# Side-chain choices for a minibinder against Hcp

This site on Hcp, the type VI secretion system tube protein from Pseudomonadota, poses a problem of mixed chemistry. Nonpolar side chains on a helix and neighbouring loops lie among charged groups and polar backbone. A binder has to cover the greasy surface while compensating any polar group that it cuts off from water.

Target sequence: MSIPLHLWLKDIDGSDIRGSSQVAGREGSIEVLGFRHGLHASADGVTGQLLGSRLHMPLVIEKEVDRSSPILYMRLARGDTLQSAEIKWYRVNEAGRETEYFNMTMRNVKIVAVTPEVPNIKNAPSQQHNHIEKLCLRYEEITWTYLDGNLQYRDAWSS

The starting design is a 63-residue minibinder that meets the site mainly through two helices.

Starting sequence: GKPRGPEYDKKYDKIIDKYFEKYLEIFRDFIKYKKEGDEKASDKFREKLLKMADEIEEELEKI

All structures and outcomes here are computed predictions, untested by experiment. Each candidate is built on, and compared with, the best design so far, called the incumbent.

## Arginine 46 to phenylalanine

Should the binder carry arginine 46 to phenylalanine, its predicted affinity falls sharply. Either side chain, on the second helix, only grazes target Tyr73, so the ring removes a charge without adding packing. On the first helix, binder Leu24, Arg28 and Lys34 lose contacts, suggesting that the binder sits differently. The starting design remains the incumbent.

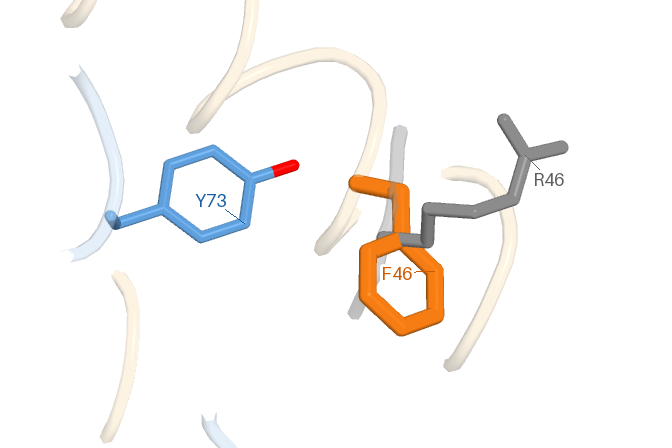
Arginine 46 to phenylalanine beside target Tyr73, with the old side chain in gray, the new one in orange and the target in blue. Each close-up shows one of several predicted models, with close polar atoms joined by dashes; some don't hold up in repeat predictions, and the text doesn't count them.

## Tyrosine 19 to alanine and phenylalanine 27 to tyrosine

Applied together, tyrosine 19 to alanine and phenylalanine 27 to tyrosine are predicted to benefit binding. Both lie on the first helix. Ala19 still touches target Pro70. Tyr27 keeps the ring's packing against target Val65, Pro116 and His131, and adds hydrogen bonds to the backbone of Glu117 and Ile132, although binder Leu24 and Arg28 lose contacts.

A hydroxyl that satisfies backbone groups beside a nonpolar patch is a plausible source of the gain, but the mutations are not separated here. Both carry forward in the new incumbent.

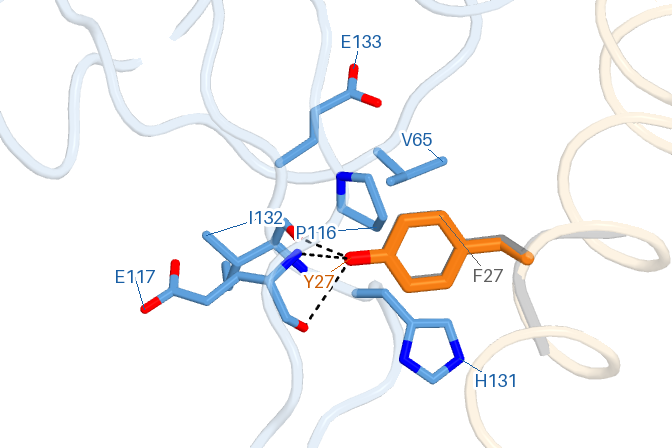
Phenylalanine 27 to tyrosine among target Val65, Pro116, Glu117, His131, Ile132 and Glu133.

## Phenylalanine 20 to leucine

Following phenylalanine 20 to leucine, predicted affinity stays near the incumbent's. This first-helix position keeps target Asp66, Arg67 and Pro70 but gives up Val65, which binder Leu24 now covers. That exchange may explain why a smaller hydrophobic group suffices. The incumbent keeps Phe20.

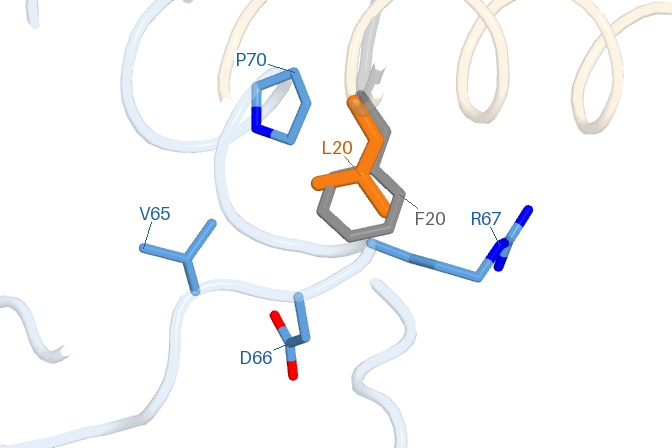
Phenylalanine 20 to leucine with target Val65, Asp66, Arg67 and Pro70.

## Alanine 19 to tyrosine and phenylalanine 45 to leucine

With alanine 19 to tyrosine and phenylalanine 45 to leucine, modelled binding suffers badly. The restored Tyr19 meets target Pro70 as alanine does, while Leu45, on the second helix, loses the contact with target Pro116. A new salt bridge from binder Asp13 to target Arg18 does not compensate. Leucine may be too short, though neither mutation is tested alone. Both are dropped.

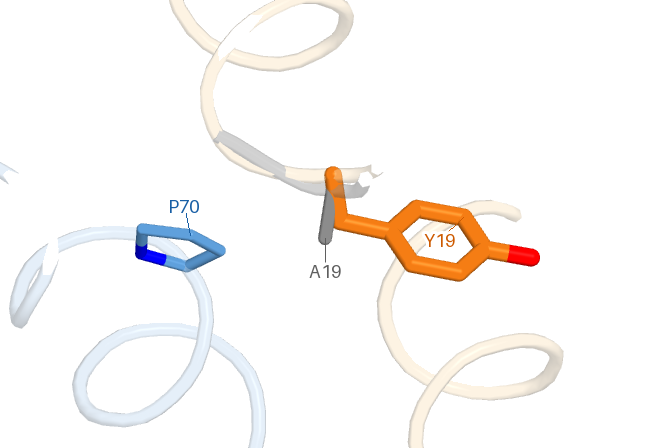
Alanine 19 to tyrosine next to target Pro70.

## Aspartate 17 to asparagine and tyrosine 27 to histidine

Should the binder carry aspartate 17 to asparagine and tyrosine 27 to histidine, its affinity is expected to hold about steady. Neutral Asn17, on the first helix, forfeits the salt bridge to target Arg67. His27 retains the ring packing and trades the backbone hydrogen bonds for one to target His131. Binder Phe30 and Ile31 also slip off target Val118. The new bond may offset something, but the contacts do not fully explain why these losses cost so little. The incumbent stands.

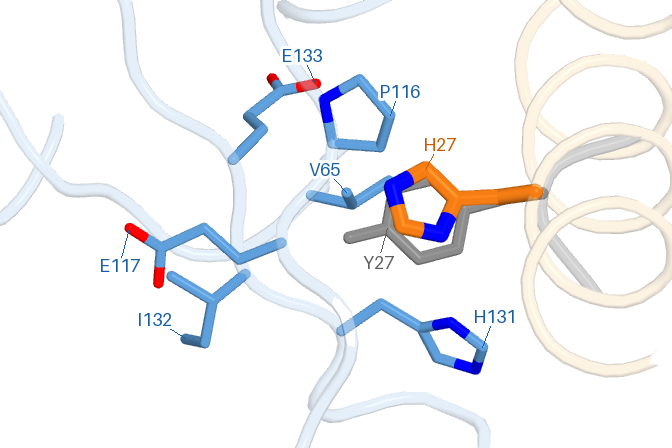
Tyrosine 27 to histidine among target Val65, Pro116, Glu117, His131, Ile132 and Glu133.

## Alanine 53 to threonine

In this binder, alanine 53 to threonine is predicted to be neutral for binding. The larger second-helix residue keeps target Met74 and also reaches Tyr73. Threonine suits a helix less well than alanine, which may cancel the extra packing. Ala53 stays.

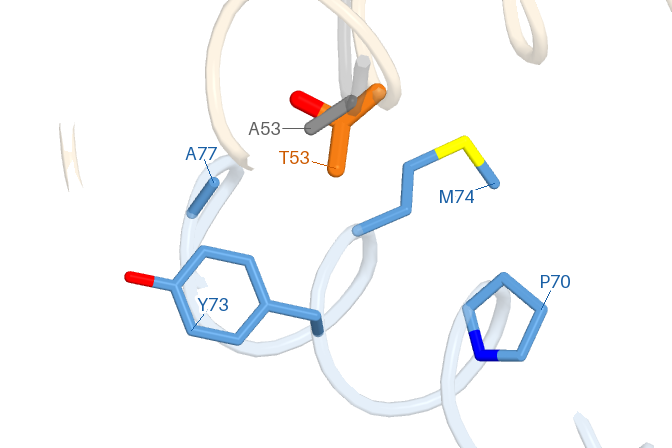
Alanine 53 to threonine with target Pro70, Tyr73, Met74 and Ala77.

## Leucine 49 to isoleucine

Computed affinity following leucine 49 to isoleucine decreases steeply from the incumbent's. Both isomers rest against target Tyr73 from the second helix, but their neighbours rearrange: binder Tyr23 and Phe45 gain contact with Tyr73, and Tyr23 leaves target Pro70. Branching nearer the backbone perhaps disturbs a closely fitted cluster. The candidate is set aside.

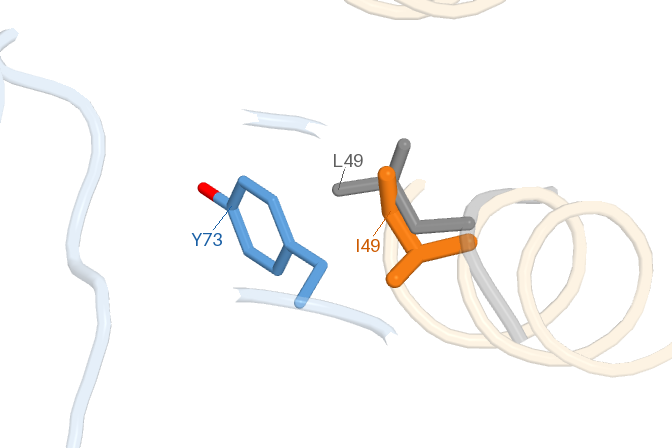
Leucine 49 to isoleucine beside target Tyr73.

## Aspartate 17 to valine and tyrosine 27 to phenylalanine

As for aspartate 17 to valine with tyrosine 27 to phenylalanine, predicted binding suffers severely. The binder cannot be placed reliably on the target, so there are no new contacts to read. The pair removes both the charge that meets target Arg67 and the hydroxyl that bonds to the target backbone, and either loss could contribute. Neither mutation is kept.

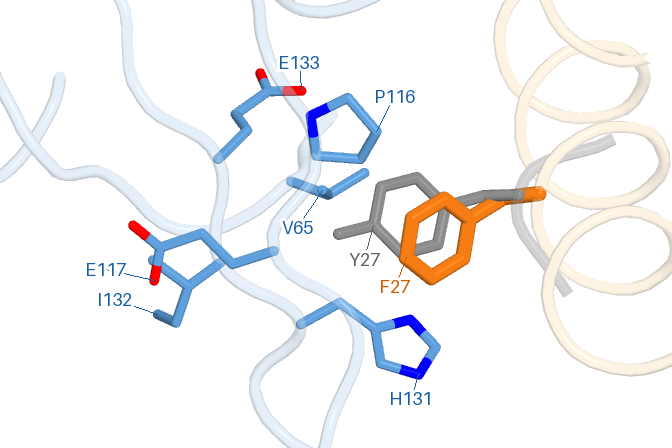
Tyrosine 27 to phenylalanine with target Val65, Pro116, Glu117, His131, Ile132 and Glu133.

## Tyrosine 27 to glutamine and leucine 50 to methionine

Should the binder carry tyrosine 27 to glutamine and leucine 50 to methionine, its modelled affinity falls. Gln27 loses the backbone hydrogen bonds and only brushes target Val65, Pro116 and Glu133. On the second helix, Met50 settles against target Ala77, and binder Met52 gains target Tyr73. A flexible amide probably replaces a flat ring poorly, although this candidate alone cannot assign the loss. The incumbent is unchanged.

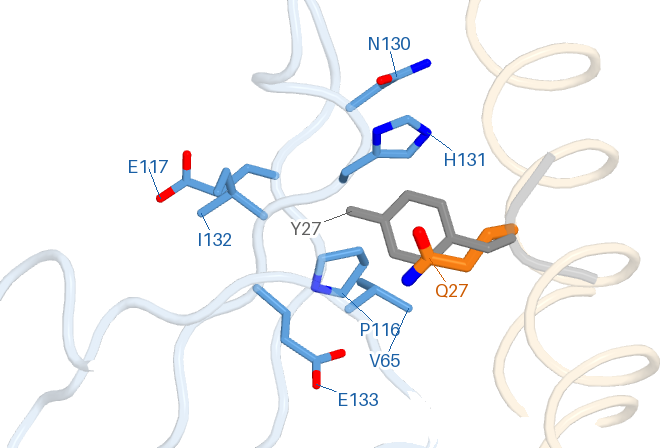
Tyrosine 27 to glutamine among target Val65, Pro116, Glu117, Asn130, His131, Ile132 and Glu133.

## Isoleucine 56 to leucine

Applied to this binder, isoleucine 56 to leucine is predicted to be beneficial for binding. Leu56, on the second helix, keeps target Pro70 and Met74 and adds Ile71. Binder Tyr23 gains target Tyr73, and binder Glu57 gains Met74. Leucine branches farther from the backbone and is more at home in a helix, which may let it fit the target helix's nonpolar face more closely. This candidate becomes the incumbent.

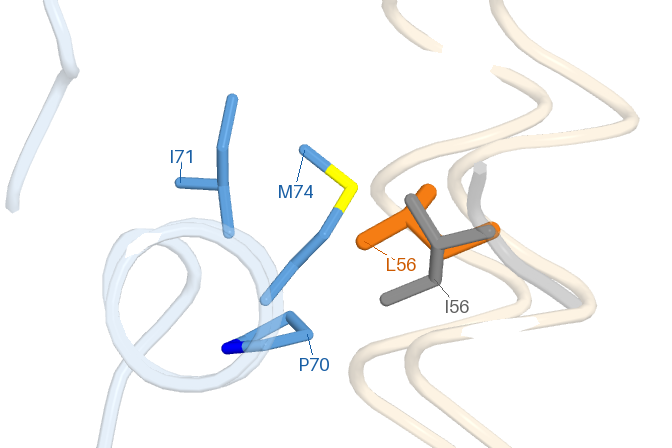
Isoleucine 56 to leucine with target Pro70, Ile71 and Met74.

## Arginine 4 to aspartate and arginine 46 to tryptophan

Relative to the new incumbent, predicted affinity decreases greatly after arginine 4 to aspartate and arginine 46 to tryptophan. In the binder's opening loop, Arg4 makes a salt bridge to target Asp13 and a hydrogen bond to Ser15. Asp4 loses both and may be repelled by the target's acid. Trp46 reaches target Leu76, and binder Phe45 gains Tyr73, but binder Tyr23 and Glu57 lose target Pro70 and Met74, respectively. Either mutation could be responsible, and both are dropped.

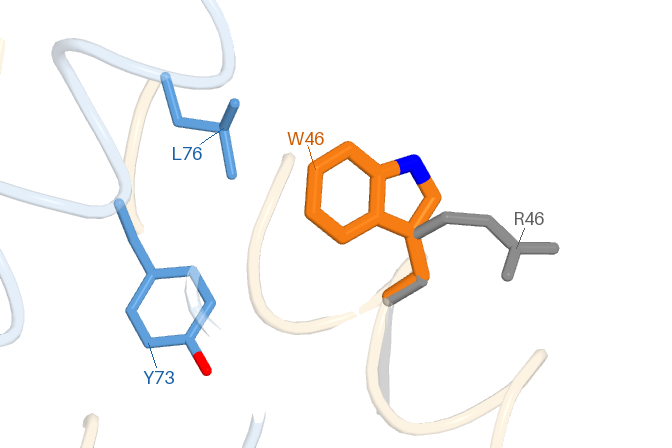
Arginine 46 to tryptophan beside target Tyr73 and Leu76.

## Leucine 50 to methionine

With leucine 50 to methionine alone, computed binding is essentially unaffected. Leucine skims target Tyr73 and Ala77, whereas methionine lies against Ala77 to no evident advantage. This points to Gln27 as the likelier cause of the earlier paired loss, although the incumbent has since changed at position 56. Leu50 stays.

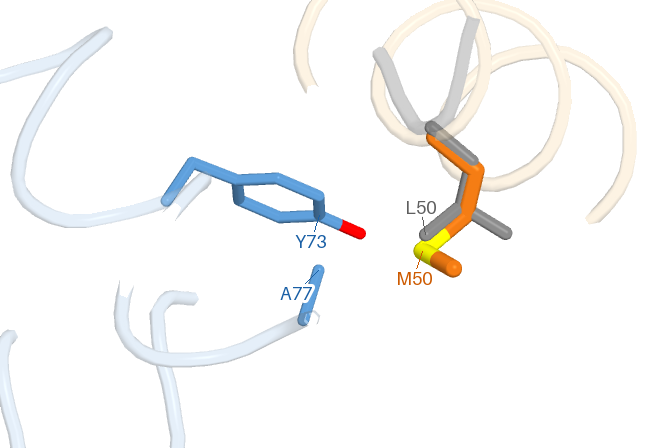
Leucine 50 to methionine near target Tyr73 and Ala77.

## Phenylalanine 30 to leucine and leucine 49 to aspartate

Should the binder carry phenylalanine 30 to leucine and leucine 49 to aspartate, its expected affinity falls a long way. Leu30, on the first helix, still meets target Pro116 and Val118, and Asp49 still meets Tyr73, so the contacts do not explain the drop. Stripping water from a carboxylate in nonpolar surroundings is one possible cost, and the smaller residue at 30 is another. The incumbent stands.

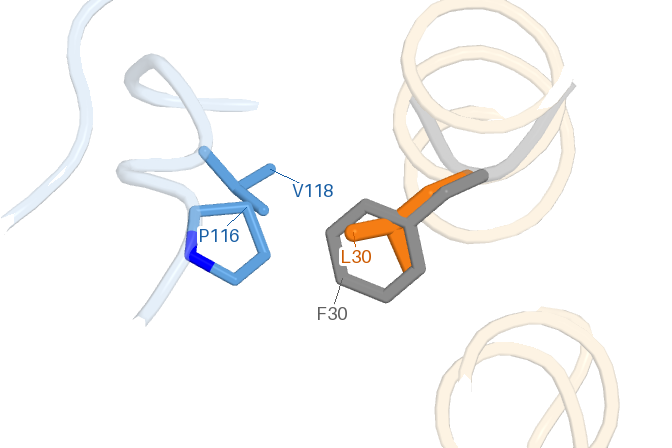
Phenylalanine 30 to leucine with target Pro116 and Val118.

## Tyrosine 23 to phenylalanine

Tyrosine 23 to phenylalanine is predicted to be detrimental to binding. The first-helix ring stays against target Val65, Ser69 and Pro70, but loses its hydrogen bond to Glu133 and its contact with Tyr73. Binder Glu57 also leaves target Met74. Since only the hydroxyl is removed, that group appears to matter, probably by pairing with the carboxylate and positioning the ring. Tyr23 is retained.

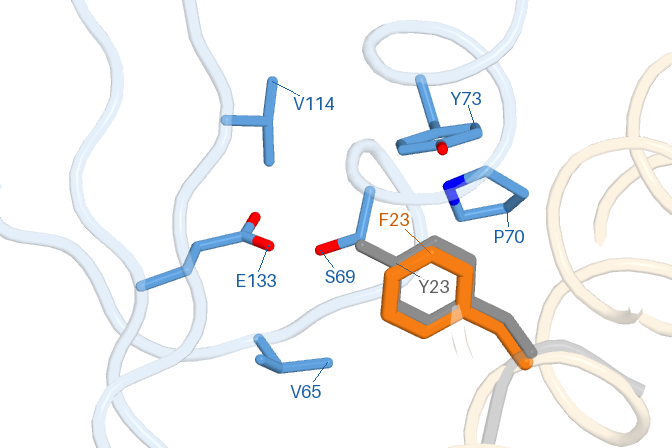
Tyrosine 23 to phenylalanine among target Val65, Ser69, Pro70, Tyr73, Val114 and Glu133.

## Phenylalanine 45 to methionine

After phenylalanine 45 to methionine, modelled affinity is maintained at about the incumbent's level. Methionine preserves the contact with target Pro116 that leucine loses in the earlier pair, suggesting that nonpolar reach matters more here than aromaticity. The incumbent keeps Phe45.

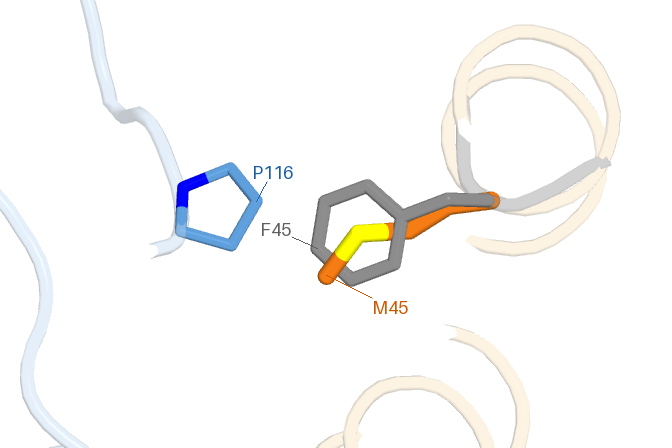
Phenylalanine 45 to methionine beside target Pro116.

## Aspartate 17 to alanine and tyrosine 27 to histidine

In the case of aspartate 17 to alanine with tyrosine 27 to histidine, predicted binding suffers heavily. Ala17 loses target Arg67, while His27 touches Pro116 and His131 but lacks Val65 and any hydrogen bond to the target. Binder Ile31 and Glu57 lose target Pro119 and Met74, respectively, and a new salt bridge from binder Asp54 to target Arg78 brings no rescue.

Histidine is tolerated alongside Asn17, so a polar residue at 17 may matter, though that candidate also differs at position 56. Neither mutation carries forward.

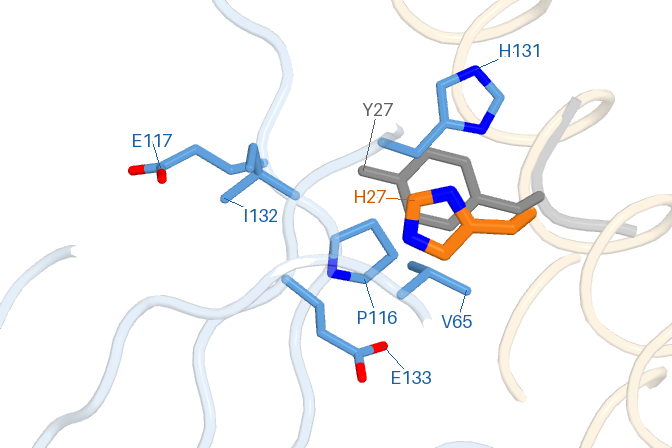
Tyrosine 27 to histidine with target Val65, Pro116, Glu117, His131, Ile132 and Glu133.

## Aspartate 17 to tryptophan

Should the binder carry aspartate 17 to tryptophan, its predicted affinity drops sharply. The salt bridge to target Arg67 disappears and the binder docks differently, with Trp17 against target Val65 and His131. The bulky ring seems to suit the original arrangement poorly, and its new contacts belong to a less favorable one. Asp17 stays.

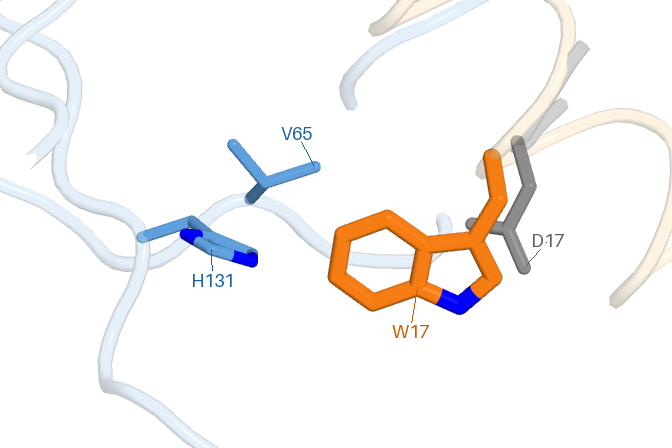
Aspartate 17 to tryptophan near target Val65 and His131, with the old binder laid onto the new pose.

## The final design

The best design overall carries tyrosine 19 to alanine, phenylalanine 27 to tyrosine and isoleucine 56 to leucine. Its predicted binding is far better than the starting design's, and its interface is modelled with confidence.

Final sequence: GKPRGPEYDKKYDKIIDKAFEKYLEIYRDFIKYKKEGDEKASDKFREKLLKMADELEEELEKI

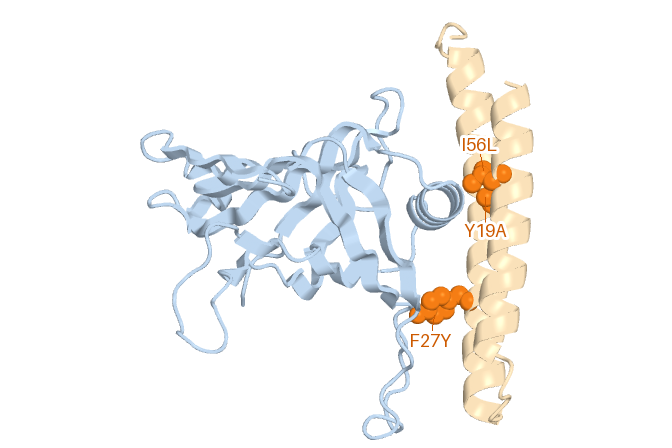
The final complex, with the target in pale blue, the binder in pale orange and side chains that differ from the start as orange spheres.

## What Hcp wants from a binder

On the first helix, the predictions favor rings that both pack and hydrogen bond. Binder Tyr23 covers target Val65 and Pro70 while bonding to Glu133, and binder Tyr27 covers Pro116 and His131 while bonding to the target backbone. Phenylalanine is poorer at 23, whereas the evidence at 27 comes entirely from paired mutations. Position 19 can be small, and position 20 accepts phenylalanine or leucine.

On the second helix, they favor nonpolar side chains of particular shape. Leucine outperforms isoleucine both at 49, against target Tyr73, and at 56, against Pro70, Ile71 and Met74. Position 45 appears to need the reach of phenylalanine or methionine to meet target Pro116. Methionine at 50 and threonine at 53 are tolerated without gain.

Around this core, the favored design pairs charges: binder Asp13 and Asp17 with target Arg67, binder Arg4 with target Asp13, and binder Glu57 with target Arg78. Asparagine is tolerated at 17 in one pairing, but every candidate with a nonpolar residue there fares far worse, as does every candidate with an aromatic residue at 46. With less certainty, because each comes with a second mutation, the predictions also argue against aspartate at 4 or 49, glutamine at 27 and leucine at 45.